User: The site is mostly helical, with leucines and aromatic rings lying among charged side chains. How can a nanobody cover the greasy parts while accommodating the charges? The target is a Flavobacterium antitoxin Xre/MbcA/ParS-like toxin-binding domain-containing protein, possibly just one domain of it.

Target: MEERLEDSGLEVHEPAAVYNYMQTRLPDFNFMERLYNLVSLTEDTLAYWLSITPKTIRTYRKNRDLKLKANTKEQIVMLLLLYKHGEELFGDVKTFESWLAAPNISLGGVAPQQFLNTVNGIRLIDNKLTALAFGENA

Starting nanobody: QVQLQESGGGLVQPGGSLRLSCAASGTLSSILATGWYRQAPGKERELVASILIFDITDYAESVEGRFTISRDNVKNTLYLQMNSLKPEDTAMYYCRDERSQSWGQGTQVTVSS

Structure prediction before any mutation:
């Protein structure tokens, strides 16, 4: 056994890491707005991930007093954590998003972005990023 | 483990300014939060400011608008710019890395007339 790799970034998707971000005093608007500006894929893709409509996204972006449902905020936080992991691995968000959009053999030919509408799907894709970092099929 | 060392504390008059630095032995481009806490005598340690993923920042209400947290990823250093200091800001200030749950040794800030 060459290395124990608890440091590889998996920690940020643990419940404790997610709960730390959920406990900040920042307005929900700030998290929504940062994710919107970070994601350069289509608005329809982001809406799919959050299980809301593009119209609802546009409404959220106009409401500085935004109050998100807890599960929606949790997904936004987890997507931000995933994007940070991808940015660090690929060097920039755009290259990471190219990987998200491309069919992936280890996922049965499905693009990783299709899995990001659930907590378990986000974790699966994050595990794939960790595997890729260590030279495994991802 | 990241090792943390604070500096920049001192004695200052009300209304004055100080800049705290936290030098890290490793990379601070962590996915988890890094931040500043403070502890006044006889009180519990409290969060002052933190910097989160993609430079999202969070401040205690008592310091918002007066304190600014920032990070230099090249130097692996976290900063706290403290302006308009008040006697209530008197405390030992600690840097914290949430990933390792490590603390620095602290730097004393004393605001008195």
């Amino acid at each position: 056994m060459e290395e124990r790799l608890e440091d590889s970034g998996l920690e940020v998707h643990e419940p404790a890491a997610v709960y730390n971000y959920m406990q900040t005093r920042l307005p929900d608007f700030n998290f929504m707005e940062r994710l919107y500006n970070l994601v350069s894929l289509t608005e329809d893709t982001l809406a799919y991930w959050l299980s809301i409509t593009p119209k609802t996204i546009r409404t959220y972006r106009k409401n500085r007093d935004l109050k998100l449902k807890a599960n929606t905020k949790e997904q936004i936080v987890m997507l931000l954590l995933l994007y940070k992991h991808g940015e660090e691995l690929f060097g920039d968000v755009k290259t990471f998003e190219s990987w998200l959009a491309a069919p992936n053999i280890s996922l049965g030919g499905v693009a990783p972005q299709q899995f990001l509408n659930t907590v378990n799907g986000i974790r699966l894709i994050d595990n794939k990023l960790t595997a890729l970092a260590f030279g495994e099929n991802a | 483990q990241v090792q943390l060392q604070e500096s920049g504390g001192g004695l200052v008059q009300p209304g004055g300014s100080l800049r705290l630095s936290c030098a890290a032995s490793g990379t601070l481009s962590s996915i988890l939060a890094t931040g500043w806490y403070r502890q006044a005598p006889g009180k519990e340690r409290e969060l002052v400011a933190s910097i989160l993923i993609f430079d999202i920042t969070d401040y205690a209400e008592s310091v918002e608008g007066r304190f600014t947290i920032s990070r230099d990823n090249v130097k692996n250093t976290l900063y706290l710019q403290m302006n308009s200091l008040k006697p209530e800001d008197t405390a030992m200030y600690y840097c914290r890395d949430e990933r390792s749950q490590s603390w620095g040794q602290g730097t004393q800030v004393t605001v008195s007339s």

Advisor: All structures and outcomes here are computed, not measured. Residues are numbered sequentially along each chain, with no antibody numbering scheme. In the starting model, the binder's CDR2 lies against target Y21, F31, R34 and the helix around L80, with further contacts from CDR1 and CDR3.

User: Binder R99, in CDR3, forms a salt bridge with target D7. What does R99Y do?

Advisor: It is predicted to be harmful, and the candidate has no reliable pose. Tyrosine lacks a positive charge, so losing the salt bridge is a plausible cause.

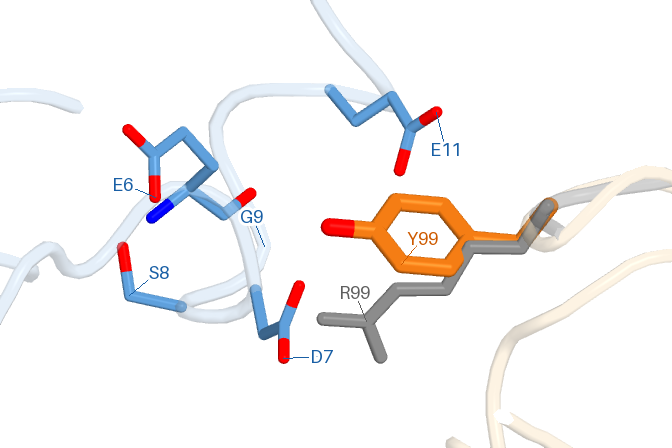
R99Y laid onto the earlier pose near target E6, D7 and E11, with the old side chain gray, the new one orange and target residues blue. Throughout, dashed lines are the polar contacts of just the one model drawn; the text follows the consensus of the predictions, so the two can differ.

User: In CDR1, binder I31 makes a backbone hydrogen bond to target Y21. What about I31Y?

Advisor: The substitution is predicted to be helpful, giving a new best design so far. Y31 keeps that bond, rests against target K84, H85 and E88, and hydrogen-bonds to the H85 backbone. Binder A33 also gains a backbone bond to target N20, and binder L52 meets target F31, though binder I56 leaves target L26. A long ring with a polar tip probably reaches a surface that isoleucine leaves unused.

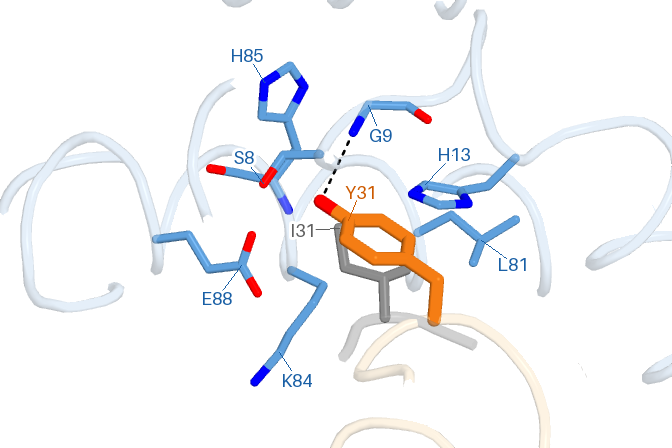
I31Y beside target K84, H85 and E88.

User: With binder Y31 lying against that helix, how does Y31D fare?

Advisor: The prediction is that it is very harmful, with no dependable placement of the binder. Aspartate is too short to replace the ring, and its charge may be unwelcome near target E88.

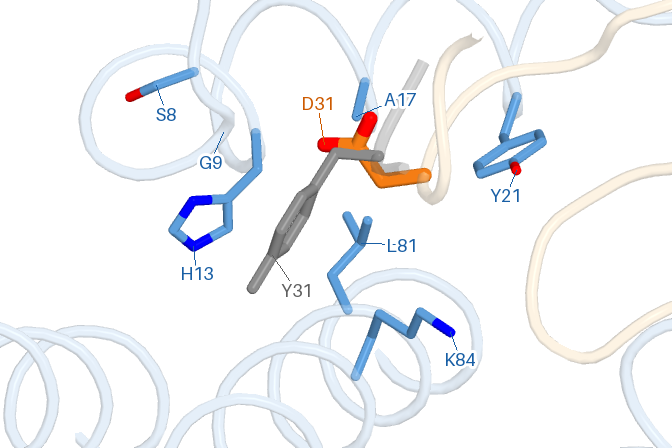
Y31D with target Y21, L81 and K84.

User: And Y31L, replacing the same ring on target K84, H85 and E88?

Advisor: Leucine is predicted to be harmful, though less so than aspartate, and the pose is again uncertain. A nonpolar side chain seems insufficient without tyrosine's reach and hydroxyl.

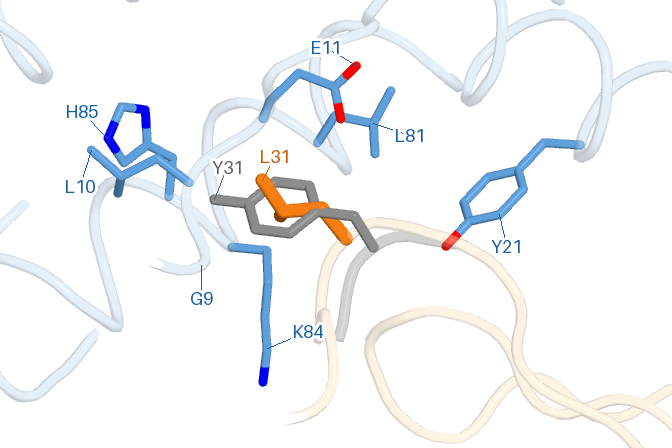
Y31L with target Y21, L81, K84 and H85.

User: Binder T27, in CDR1, only grazes target E2. What happens with T27N?

Advisor: It is predicted to be harmless but brings no gain, so T27 stays. Asparagine makes no lasting contact, which suggests that this position contributes little.

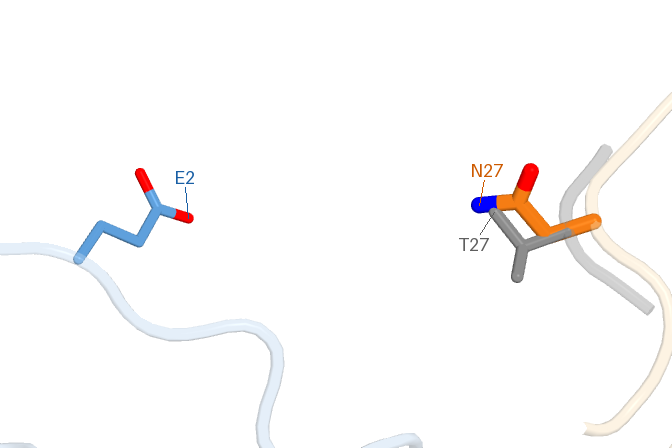
T27N near target E2.

User: Binder F54, in CDR2, sits among target R34, L38, L80, Y83 and K84, with a backbone hydrogen bond to R34. How about F54L?

Advisor: This candidate loses heavily: the substitution is predicted to be very harmful. No trustworthy pose emerges. Leucine is hydrophobic too, but its branched shape probably cannot fill the space as a flat ring does.

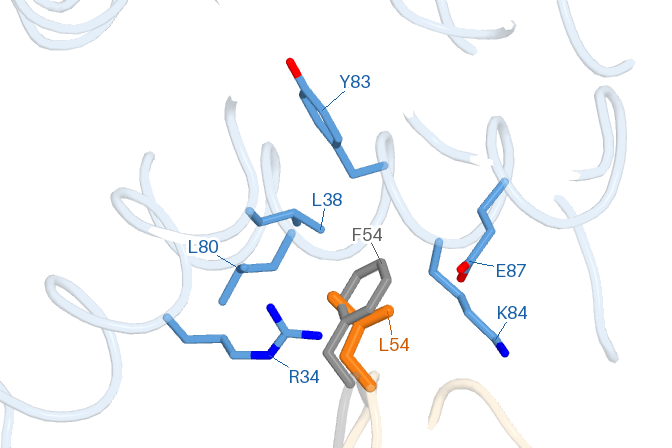
F54L among target R34, L38, L80, Y83 and K84.

User: Binder G26, in CDR1, has no persistent contact with the target. What does G26I change?

Advisor: Very little. It is predicted to be harmless, with no benefit, and G26 remains. Isoleucine finds no stable partner either, so the added bulk apparently falls outside the interface.

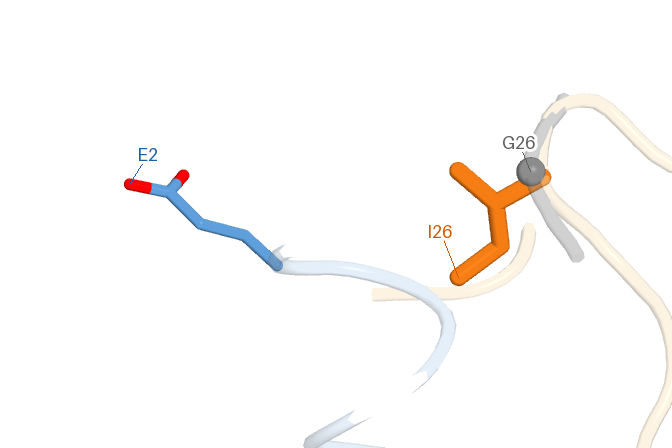
G26I with target E2.

User: What if F54V replaces the binder's ring beside target L38, L80 and Y83?

Advisor: Valine is predicted to be very harmful, and the binder cannot be placed with confidence. It is shorter than leucine and likely leaves much of the pocket empty.

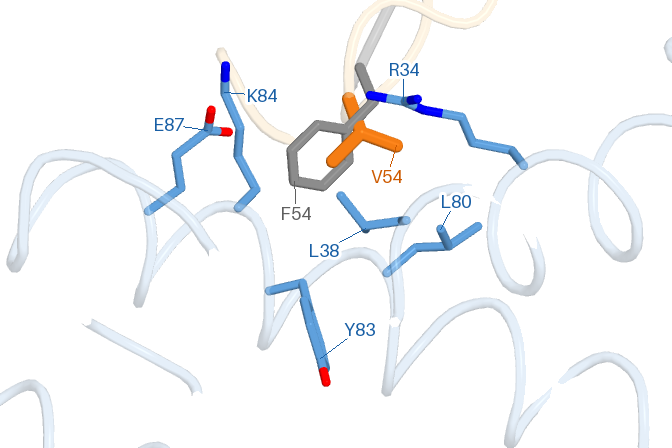
F54V among target R34, L38, L80 and Y83.

User: Binder Y31 bonds to target Y21 through its backbone and to H85 through its side chain. What is the effect of Y31P?

Advisor: A very harmful one is predicted, with no settled pose. Proline removes the ring and hydroxyl, lacks a backbone NH and constrains the loop. Any of these could contribute.

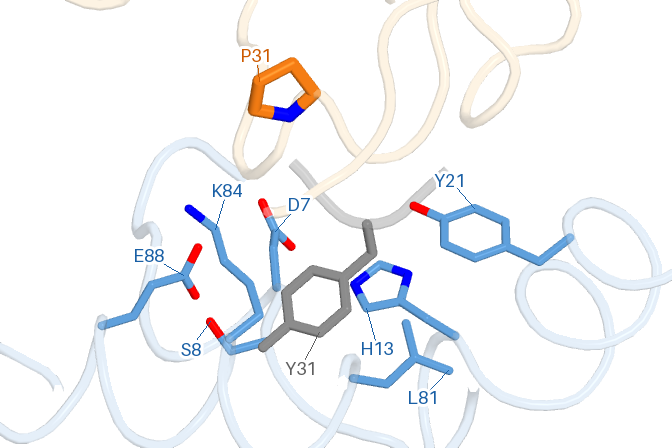
Y31P laid onto the earlier pose near target Y21, L81, K84 and E88.

User: Binder I53, in CDR2, nestles against target Y21, L80, L81 and K84, and its backbone bonds to Y21. How does I53R do?

Advisor: Arginine here is predicted to be very harmful, and the model offers no credible pose. Although target E87 and E88 are nearby, the substitution probably forces a bulky positive group into a largely nonpolar spot beside K84.

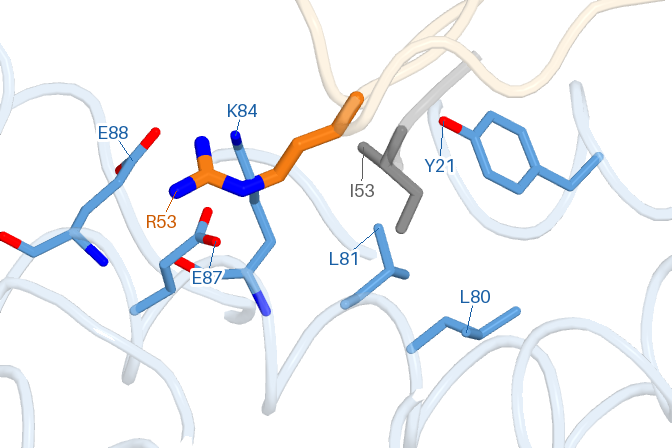
I53R laid onto the earlier pose among target Y21, L80, L81 and K84.

User: Binder S30, in CDR1, hydrogen-bonds to target E88. What follows from S30G?

Advisor: It is predicted to be harmful. Glycine has no stable target contact, and the binder also loses the A33 bond to target N20 and the D58 contact with target L26. The missing hydroxyl and a looser loop could both be responsible.

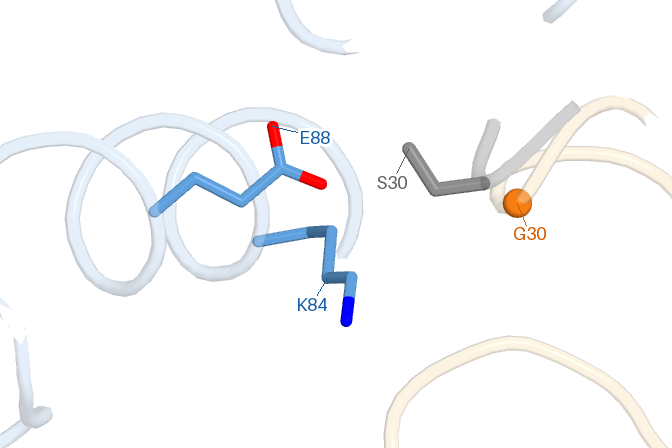
S30G near target K84 and E88.

User: Binder L32, also in CDR1, touches target A16 and A17. What about L32Y?

Advisor: This substitution is predicted to be very helpful, and joins Y31 in the best design so far. Y32 still covers both alanines, extends to target E14, and hydrogen-bonds to E14 and the A17 backbone. Binder Y31 also reaches target E14, binder S30 meets target K84, and the backbone bond of binder A33 moves from target N20 to Y21. The small alanines likely leave room for a broad ring, with polar partners at its edge.

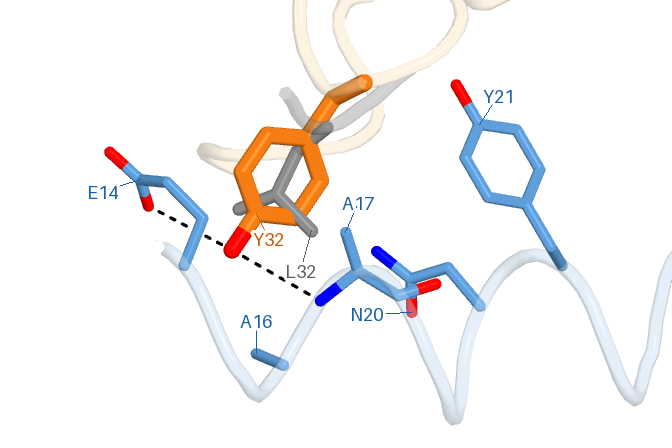
L32Y beside target E14, A16, A17, N20 and Y21.

User: In CDR2, binder L52 leans on target Y21 and F31. How does L52M compare?

Advisor: Methionine is predicted to be helpful and is carried forward with both tyrosines. It retains those contacts and adds target P27. Binder I56 now touches target N30, the binder T57 backbone bonds to N30, and binder D58 shifts from target L26 to P27, while binder S30 leaves target K84. The longer, flexible side chain may let CDR2 settle more closely.

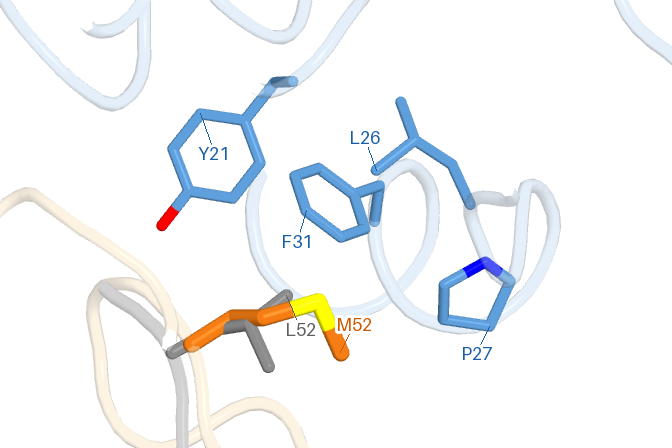
L52M among target Y21, L26, P27 and F31.

User: In that design, binder F54 still lies among target R34, L38, L80, Y83 and K84. What does F54Q do?

Advisor: It is predicted to be harmful, although a pose survives. Glutamine keeps the backbone bond to target R34, touches R34, L38 and L80, and hydrogen-bonds to the L80 backbone, but gives up Y83 and K84. Binder M52 loses target P27 and F31, and binder Y32 loses a contact it had acquired with target N20, while binder D58 regains target L26. The amide's hydrogen bond may partly offset the missing ring, which leucine and valine cannot do.

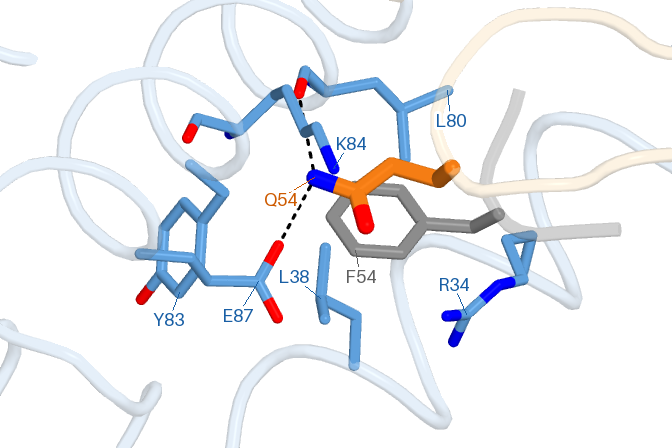
F54Q among target R34, L38, L80, Y83 and K84.

User: And F54E, in place of the same ring between target R34 and L80?

Advisor: Glutamate is predicted to be very harmful, leaving no convincing pose. It resembles glutamine in size but cannot donate a side-chain hydrogen bond to the L80 backbone. Burying its charge near target E87 probably costs more than R34 or K84 can repay.

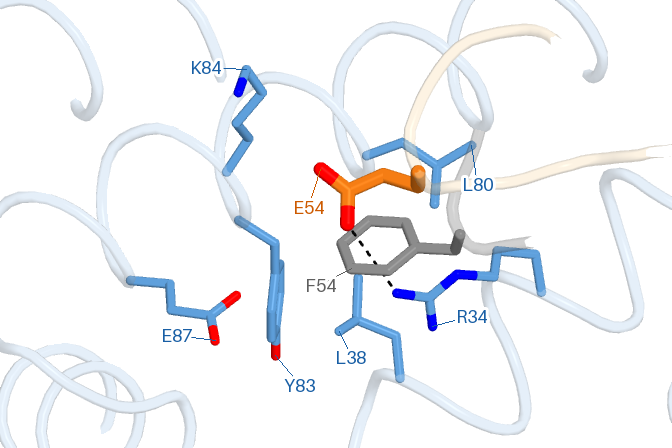
F54E among target R34, L80, K84 and E87.

User: Which design comes out best overall?

Advisor: The one carrying I31Y, L32Y and L52M. It is predicted to be far better than the start, with a confidently modelled interface.

Final nanobody: QVQLQESGGGLVQPGGSLRLSCAASGTLSSYYATGWYRQAPGKERELVASIMIFDITDYAESVEGRFTISRDNVKNTLYLQMNSLKPEDTAMYYCRDERSQSWGQGTQVTVSS

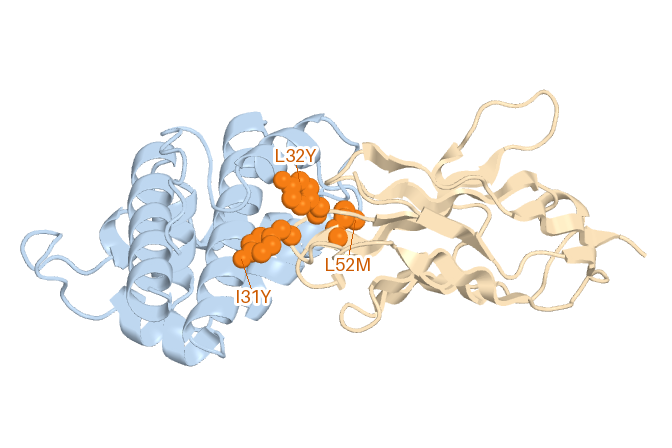
The whole final complex, with the target pale blue, the binder pale orange and the side chains that differ from the start as orange spheres.

User: So what does this target want from a binder?

Advisor: The predictions favor tyrosines at binder positions 31 and 32, combining broad contact with hydrogen bonding. In the final model, Y31 lies against target E14, L81, K84, H85 and E88, while Y32 covers target A16, A17 and N20. Target Y21 anchors the backbone of binder Y31, A33 and I53.

In the binder's CDR2, they favor flexible methionine at 52, against target Y21, P27 and F31; nonpolar isoleucine at 53, against target L80 and L81; and phenylalanine at 54, among target R34, L38, L80 and Y83. The binder's S30 hydroxyl is worth keeping. So, apparently, is R99, although it was changed only in the starting design and is not among the final model's main contacts. The changes tried at binder positions 26 and 27 make little difference.

The predictions argue against smaller side chains or proline at binder position 31, glycine at 30, arginine at 53, and giving up the ring at 54, especially for leucine, valine or glutamate.